# A minibinder for ribosomal protein uL22

Our target was uL22, a protein of the large ribosomal subunit. The site was a largely helical surface, where exposed hydrophobic side chains lay beside a cluster of lysines and arginines.

Target sequence: MIQKNKNFATAKAKSIRVSPRKLNLVASFIRNMKVSEALVQLTFSPKRIAKIVKDCLQSAIANAENNLGLDIDRLIITKATVGKSVVMKRIMPRAKGRATRINKFFSNLYITVTEKEDN

Starting binder, 82 residues: SQEALEASIYRVTAQHLHKALRAGGGEADMRQFSKDADREVVPLLKDYFADEADDDEDWEEDIADLALLIIIWGMSMVAKAQ

Computed backbone of the complex, before any changes:
């Protein structure tokens, strides 16, 4: 068997306008899933969060294929982690001349795909 | 905790998915699965993320997005069980 010294690739997406807790839920659902299956599920959901996660996953797959020559059909998502980025604090105008403070949460997403044999 | 939320989601989706499969697993049955799962998953998500509701202008849309993704996840679990 010919195997390189590195059988995984990582990608990150920064400044994602989704709270870390919401993004982490999605990350946990794709963790340990075959990349082909995760892509299908993320594609069927054309909503904002799924598209963001799909783009990051595709970057990790591209790194694995282009840089390491790994077999896409054997890739599994072995890490999907979320980091808190900045919280932007905004003033939102309200009725009757009032203003309220709102938070805009930003997150970082890290996806690692690893080539593994089927059981 | 997030583990508790995930366990509740898995249980609810699996229950409705098995019901839809016993009914035949056709297009109408899977549509009924989506309605039934959504009805139970959305409240779980709203409870879990309730503390973000006032601060997050995208909260309602994000809850709907998460629920849809979870439902699609549940549908894919049947394909693997075959």

The binder's first helix lay against target Leu25 and Phe29, its second helix and an acidic loop faced target Arg21 and Lys22, and its third helix ran from target Arg48 toward Gln41. All structures and binding outcomes here were predicted, with nothing measured. Each variant was built from, and compared with, the best design so far, which we will call the working design.

## Along the third helix

We began with Ala64Glu/Leu68Met, which was predicted to be beneficial and became the working design. Binder Leu68 had rested against target Lys47, and the longer, more flexible methionine reached target Ser45 as well. Position 64 made no lasting contact as either alanine or glutamate. Since the mutations came together, neither can take the credit alone.

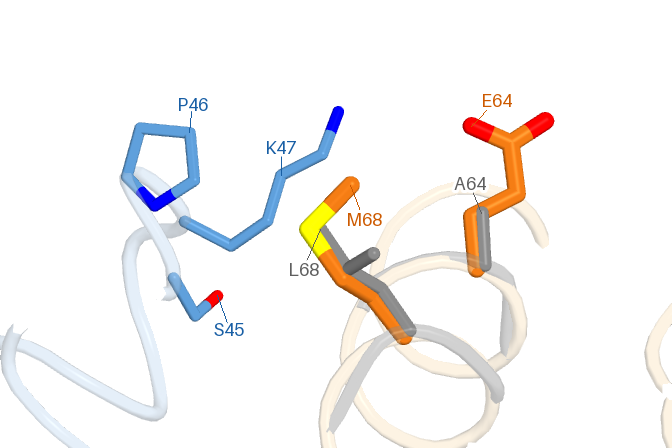
Ala64Glu/Leu68Met near target Ser45, Pro46 and Lys47, with old side chains in gray, new ones in orange and target residues in blue. Dashes in these pictures mark polar contacts in a single prediction; the text goes by what most predictions agree on, which may be fewer bonds.

Farther along the helix, Ile72Leu/Ser76Thr was predicted to be deleterious and was set aside. Binder Ile72 had touched target Gln41, Phe44 and Ser45, whereas leucine touched only Phe44. Threonine preserved the serine's hydrogen bond to target Gln41 but not its packing, suggesting a looser fit.

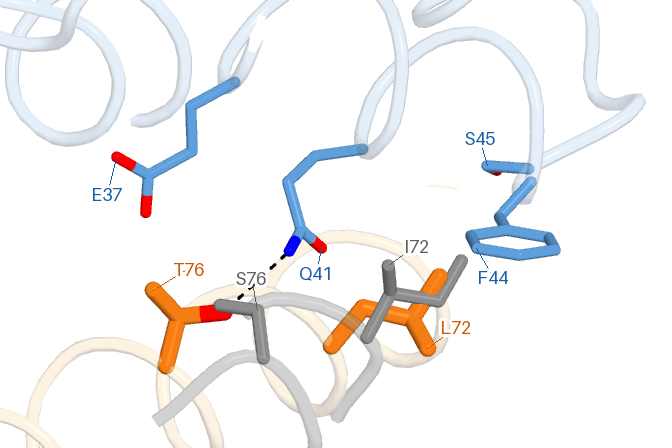
Ile72Leu/Ser76Thr beside target Glu37, Gln41, Phe44 and Ser45.

Ile72Leu alone was also predicted to be deleterious. Leucine kept target Phe44 and Ser45, but neither it nor binder Ser76 packed against target Gln41 any longer. Leucine branches farther from the backbone than isoleucine, so shape probably made the difference.

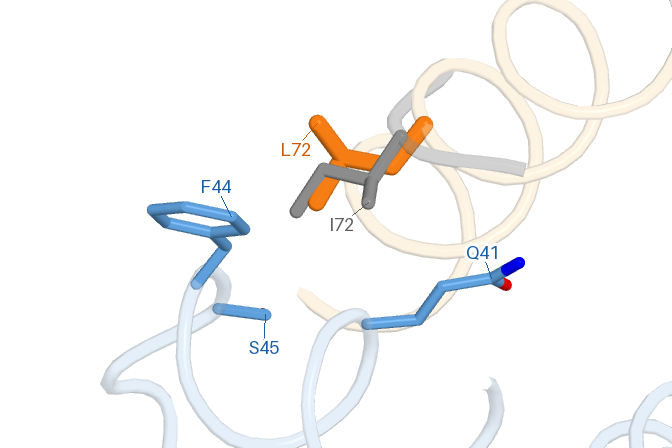
Ile72Leu with target Gln41, Phe44 and Ser45.

For Asp56Ser/Asp65Asn, the prediction was neutral, and the working design stood. In the binder's loop, serine gave up a salt bridge to target Lys22. Binder Asn65 extended the aspartate's hydrogen bonding from the backbone of target Ile49 to that of Arg48 and Ala50, and also bonded to target Ser45. Extra hydrogen bonds, then, did not guarantee a better design.

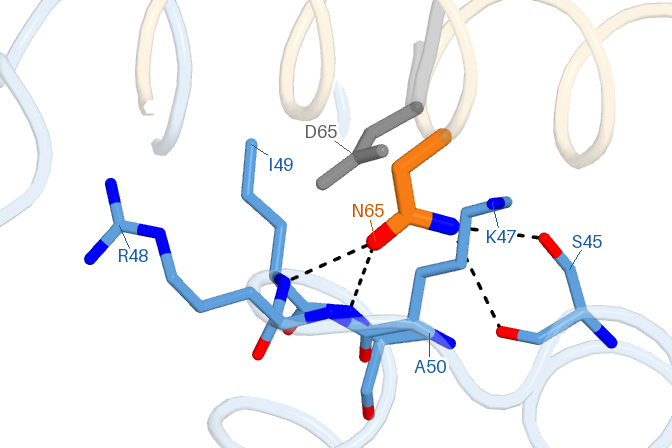
Asp65Asn among target Ser45, Lys47, Arg48, Ile49 and Ala50.

Asp65Glu/Ile72Leu was likewise predicted to be neutral and was not kept. Binder Leu72 touched only target Phe44, while the longer Glu65 hydrogen-bonded to the backbone of target Arg48, Ile49 and Ala50. Because Ile72Leu alone had been unfavorable, the glutamate may have compensated for it.

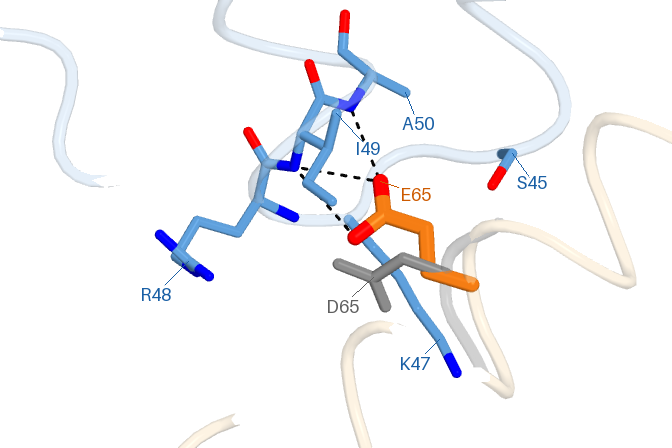
Asp65Glu with target Lys47, Arg48, Ile49 and Ala50.

## The second helix and the middle of the site

Phe49Asp was predicted to be strongly deleterious. In the second helix, binder Phe49 had lain against target Arg21, Lys22 and Leu25; with aspartate, the binder could not be placed reliably. Remember that arginine and lysine have long hydrocarbon stems, which together with leucine can make a good seat for a ring.

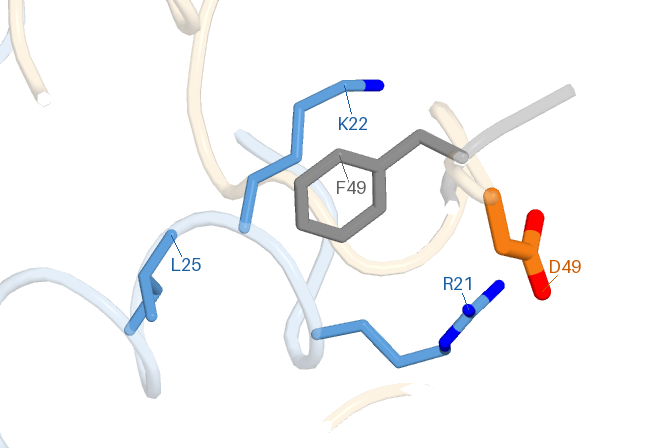
Phe49Asp, laid onto the earlier design's pose, near target Arg21, Lys22 and Leu25.

Earlier in that helix, Ser34Phe was predicted to be beneficial and was carried forward. Neither side chain held a steady contact with the target in this comparison, so the reason was unclear. Elsewhere, the binder's loop gained packing against target Ile102 and Phe105 and a backbone hydrogen bond with Asn103, while some polar contacts from the first two helices disappeared. The effect may have been indirect.

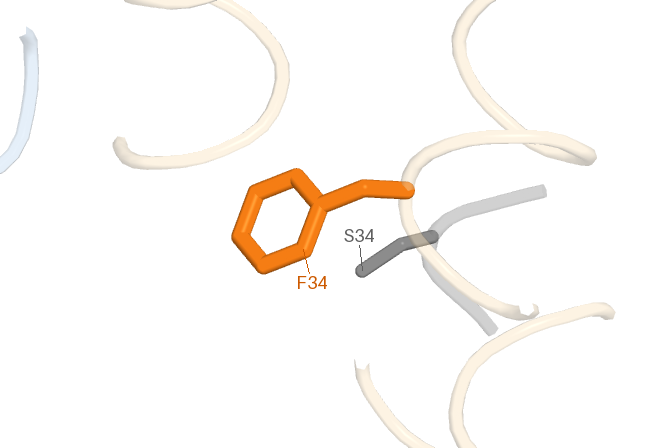
Ser34Phe, with no target residue close enough to be drawn.

Leu69Tyr, in the third helix, came out neutral in the prediction, and leucine stayed. It had nestled among target Val26, Leu42, Ser45 and Ala50. Tyrosine lost Ala50 but reached target Phe29 and hydrogen-bonded to Gln41. There was apparently room for a ring, though no reward for it.

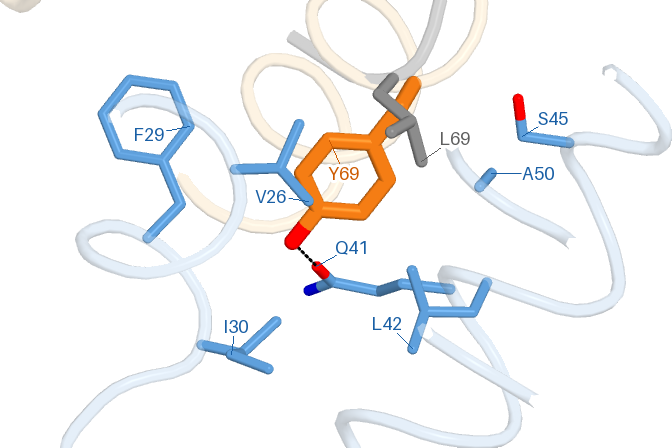
Leu69Tyr among target Val26, Phe29, Gln41, Leu42 and Ser45.

## Around the target's Lys22

Trp59Asp was predicted to be neutral and was not adopted. Near the start of the third helix, tryptophan had only grazed target Lys22, whereas aspartate formed a salt bridge with it. The loop's loss of contact with target Ile102, Asn103 and Phe105 through binder Asp56 and Glu57 may have offset that gain.

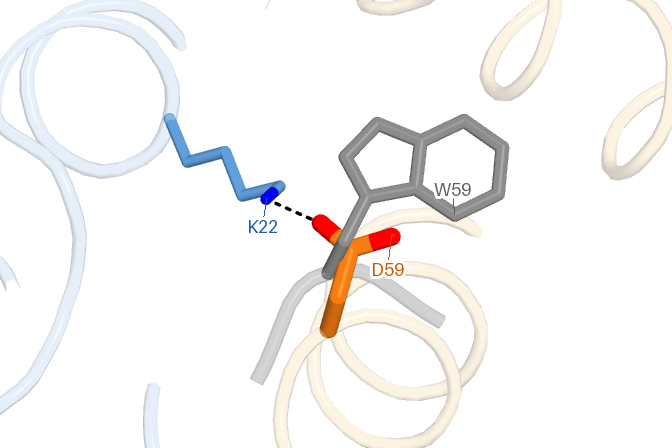
Trp59Asp beside target Lys22.

Asp56Ser on its own was also predicted to be neutral, leaving the working design unchanged. Aspartate had paired with target Lys22 and touched Phe105, while serine merely brushed target Ile102. This salt bridge seemed dispensable, perhaps because other acidic binder residues lay nearby.

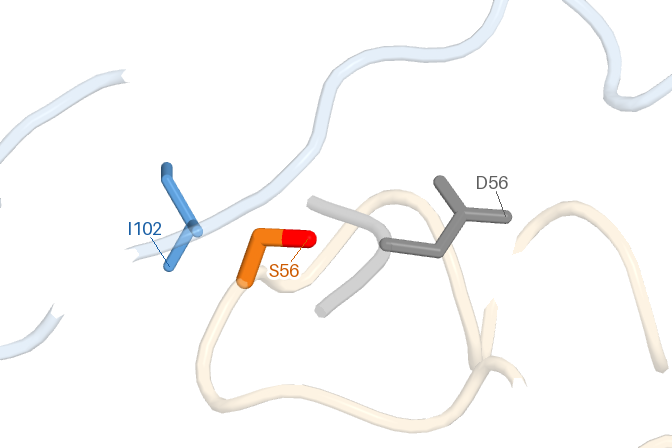
Asp56Ser near target Ile102, with the old binder laid onto the new pose.

With Asp56Ile/Asp62Tyr, the predicted effect was strongly deleterious. Binder Ile56 made no stable contact. Binder Asp62 had touched target Val18, Lys22 and Ile49 and formed a salt bridge with Arg48, but tyrosine retained only Lys22. Neighboring salt bridges vanished too. Replacing two acids with bulky, uncharged residues probably suited this basic patch poorly, although we cannot separate their effects.

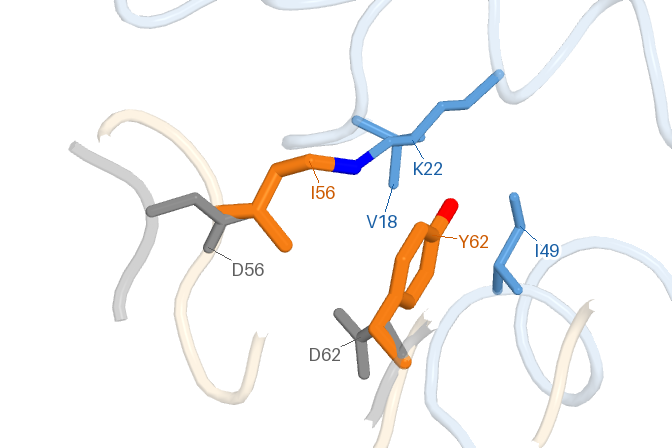
Asp56Ile/Asp62Tyr near target Val18, Lys22 and Ile49, with the old binder laid onto the new pose.

Next came Phe49Glu, predicted to be strongly deleterious. It removed the ring that had rested on target Arg21, Lys22 and Leu25, and no trustworthy arrangement of the complex emerged. A longer acid evidently could not stand in for that packing either.

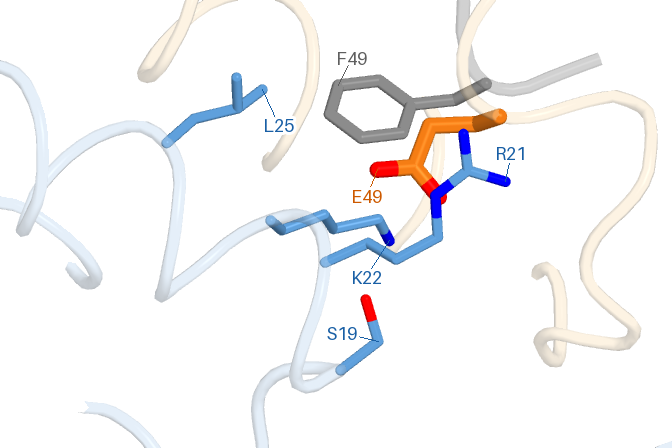
Phe49Glu with target Ser19, Arg21, Lys22 and Leu25.

Phe49Asp, now made in the design carrying Phe34, was again predicted to be strongly deleterious. This time the aspartate formed a salt bridge with target Lys22, in place of the ring's packing. Complementary charge appeared to be a poor substitute for hydrophobic contact here, and binder Phe49 stayed.

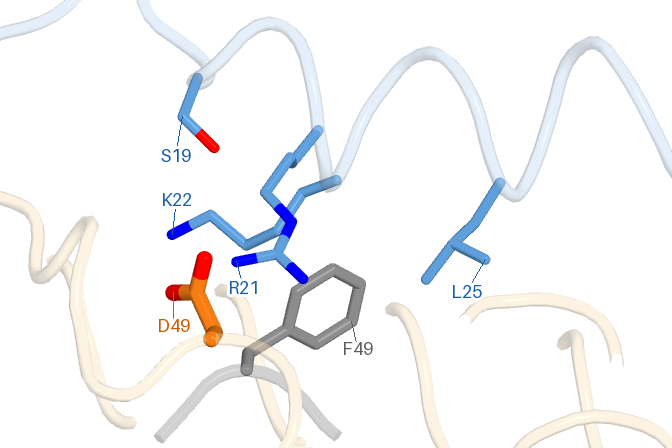
Phe49Asp with target Ser19, Arg21, Lys22 and Leu25.

## Facing the target's Phe29 and Phe44

Ile70Gly was predicted to be beneficial and entered the working design. In the third helix, isoleucine had packed against target Leu25 and Phe29, while glycine scarcely reached Phe29. That outcome was surprising, since glycine removes packing and usually destabilizes helices. Binder Glu6 gained contacts with target Leu25 and Ser28, and binder Tyr48 with target Arg21, so the helices may have settled differently, but the contacts gave no firm explanation.

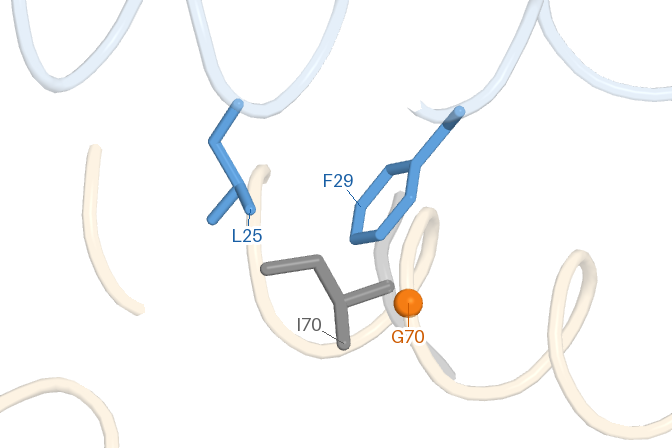
Ile70Gly facing target Leu25 and Phe29.

One turn along, Trp73Ile was predicted to be strongly deleterious and was discarded. Tryptophan had leaned on target Phe29, and isoleucine touched target Met33 and Gln41 as well. Why would touching more residues be worse? Perhaps the smaller side chain could not replace a broad aromatic face. Binder Phe34 also lost a contact that it had by then formed with target Phe44.

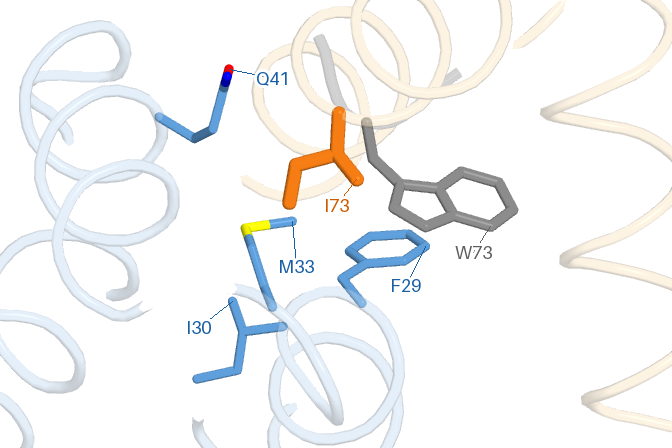
Trp73Ile among target Phe29, Ile30, Met33 and Gln41.

The prediction for Phe34Tyr was neutral, so phenylalanine remained. Both rings lay against target Phe44, and the added hydroxyl found no new partner on the target.

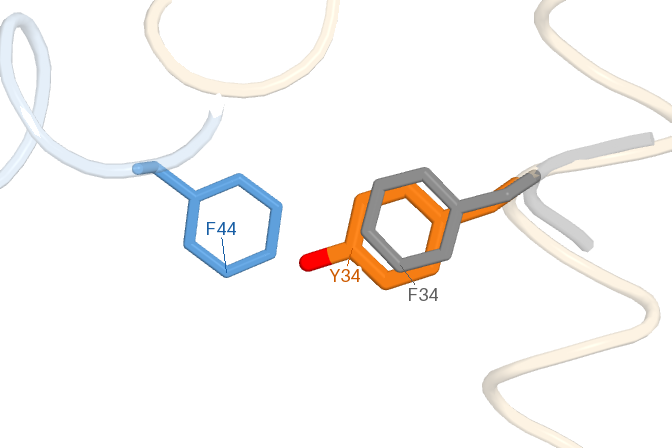
Phe34Tyr beside target Phe44.

## Around the target's Arg21 and Leu25

Glu52Asp/Asp56Asn was predicted to be neutral and was not retained. The shorter binder Asp52 still hydrogen-bonded to target Ser19 and paired with Arg21. Binder Asn56 traded salt bridges with target Lys22 and Arg48 for glancing contacts, again suggesting that this position did not need a charge.

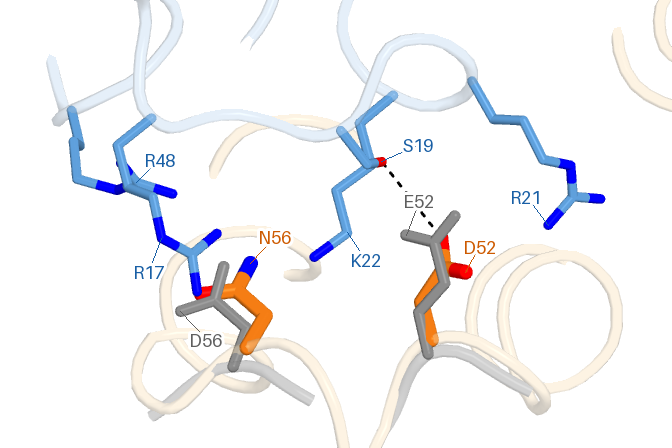
Glu52Asp/Asp56Asn near target Arg17, Ser19, Arg21, Lys22 and Arg48.

Leu5Phe/Phe49Trp was predicted to be strongly deleterious. Binder position 5, in the first helix, still touched target Leu25, and position 49 still touched target Arg21, Lys22 and Leu25. Other contacts slipped, including that of binder Tyr48 with target Arg21. Two larger side chains may have crowded the same patch, though either mutation could have been responsible.

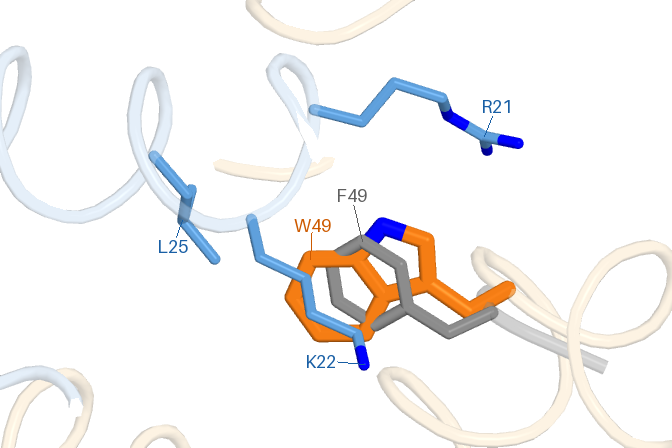
Phe49Trp with target Arg21, Lys22 and Leu25.

## The whole interface

The best design overall carried Ser34Phe/Ala64Glu/Leu68Met/Ile70Gly, a combination predicted to be strongly beneficial relative to the start, with a confidently modelled interface.

Final sequence: SQEALEASIYRVTAQHLHKALRAGGGEADMRQFFKDADREVVPLLKDYFADEADDDEDWEEDIEDLAMLGIIWGMSMVAKAQ

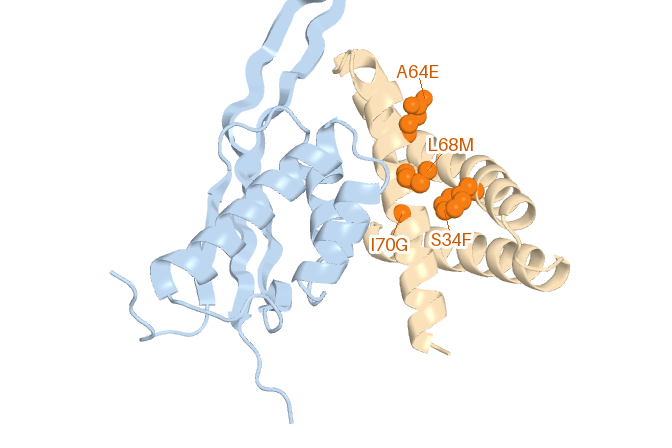
The final complex, with the target in pale blue, the binder in pale orange and side chains that differ from the start as orange spheres.

So what did this target want? The predictions favored hydrophobic side chains of particular shapes: binder Phe49 against target Arg21, Lys22 and Leu25, binder Trp73 against target Phe29, and binder Ile72 against target Gln41 and Phe44. They also favored phenylalanine or tyrosine at binder position 34, glycine over isoleucine at 70, and Glu64 together with Met68, which in the final model met target Lys47 and the Phe44–Ser45 stretch, respectively. Binder position 69 accepted leucine or tyrosine.

Around that core, the favored design kept acids at binder positions 52 and 62 facing the basic patch, and a hydrogen-bond acceptor at 65 facing the target's backbone, while position 56 tolerated small, uncharged polar residues. The predictions argued against an acid at 49, isoleucine at 73, leucine alone at 72, enlarging 5 and 49 together, and placing bulky, uncharged residues at both 56 and 62.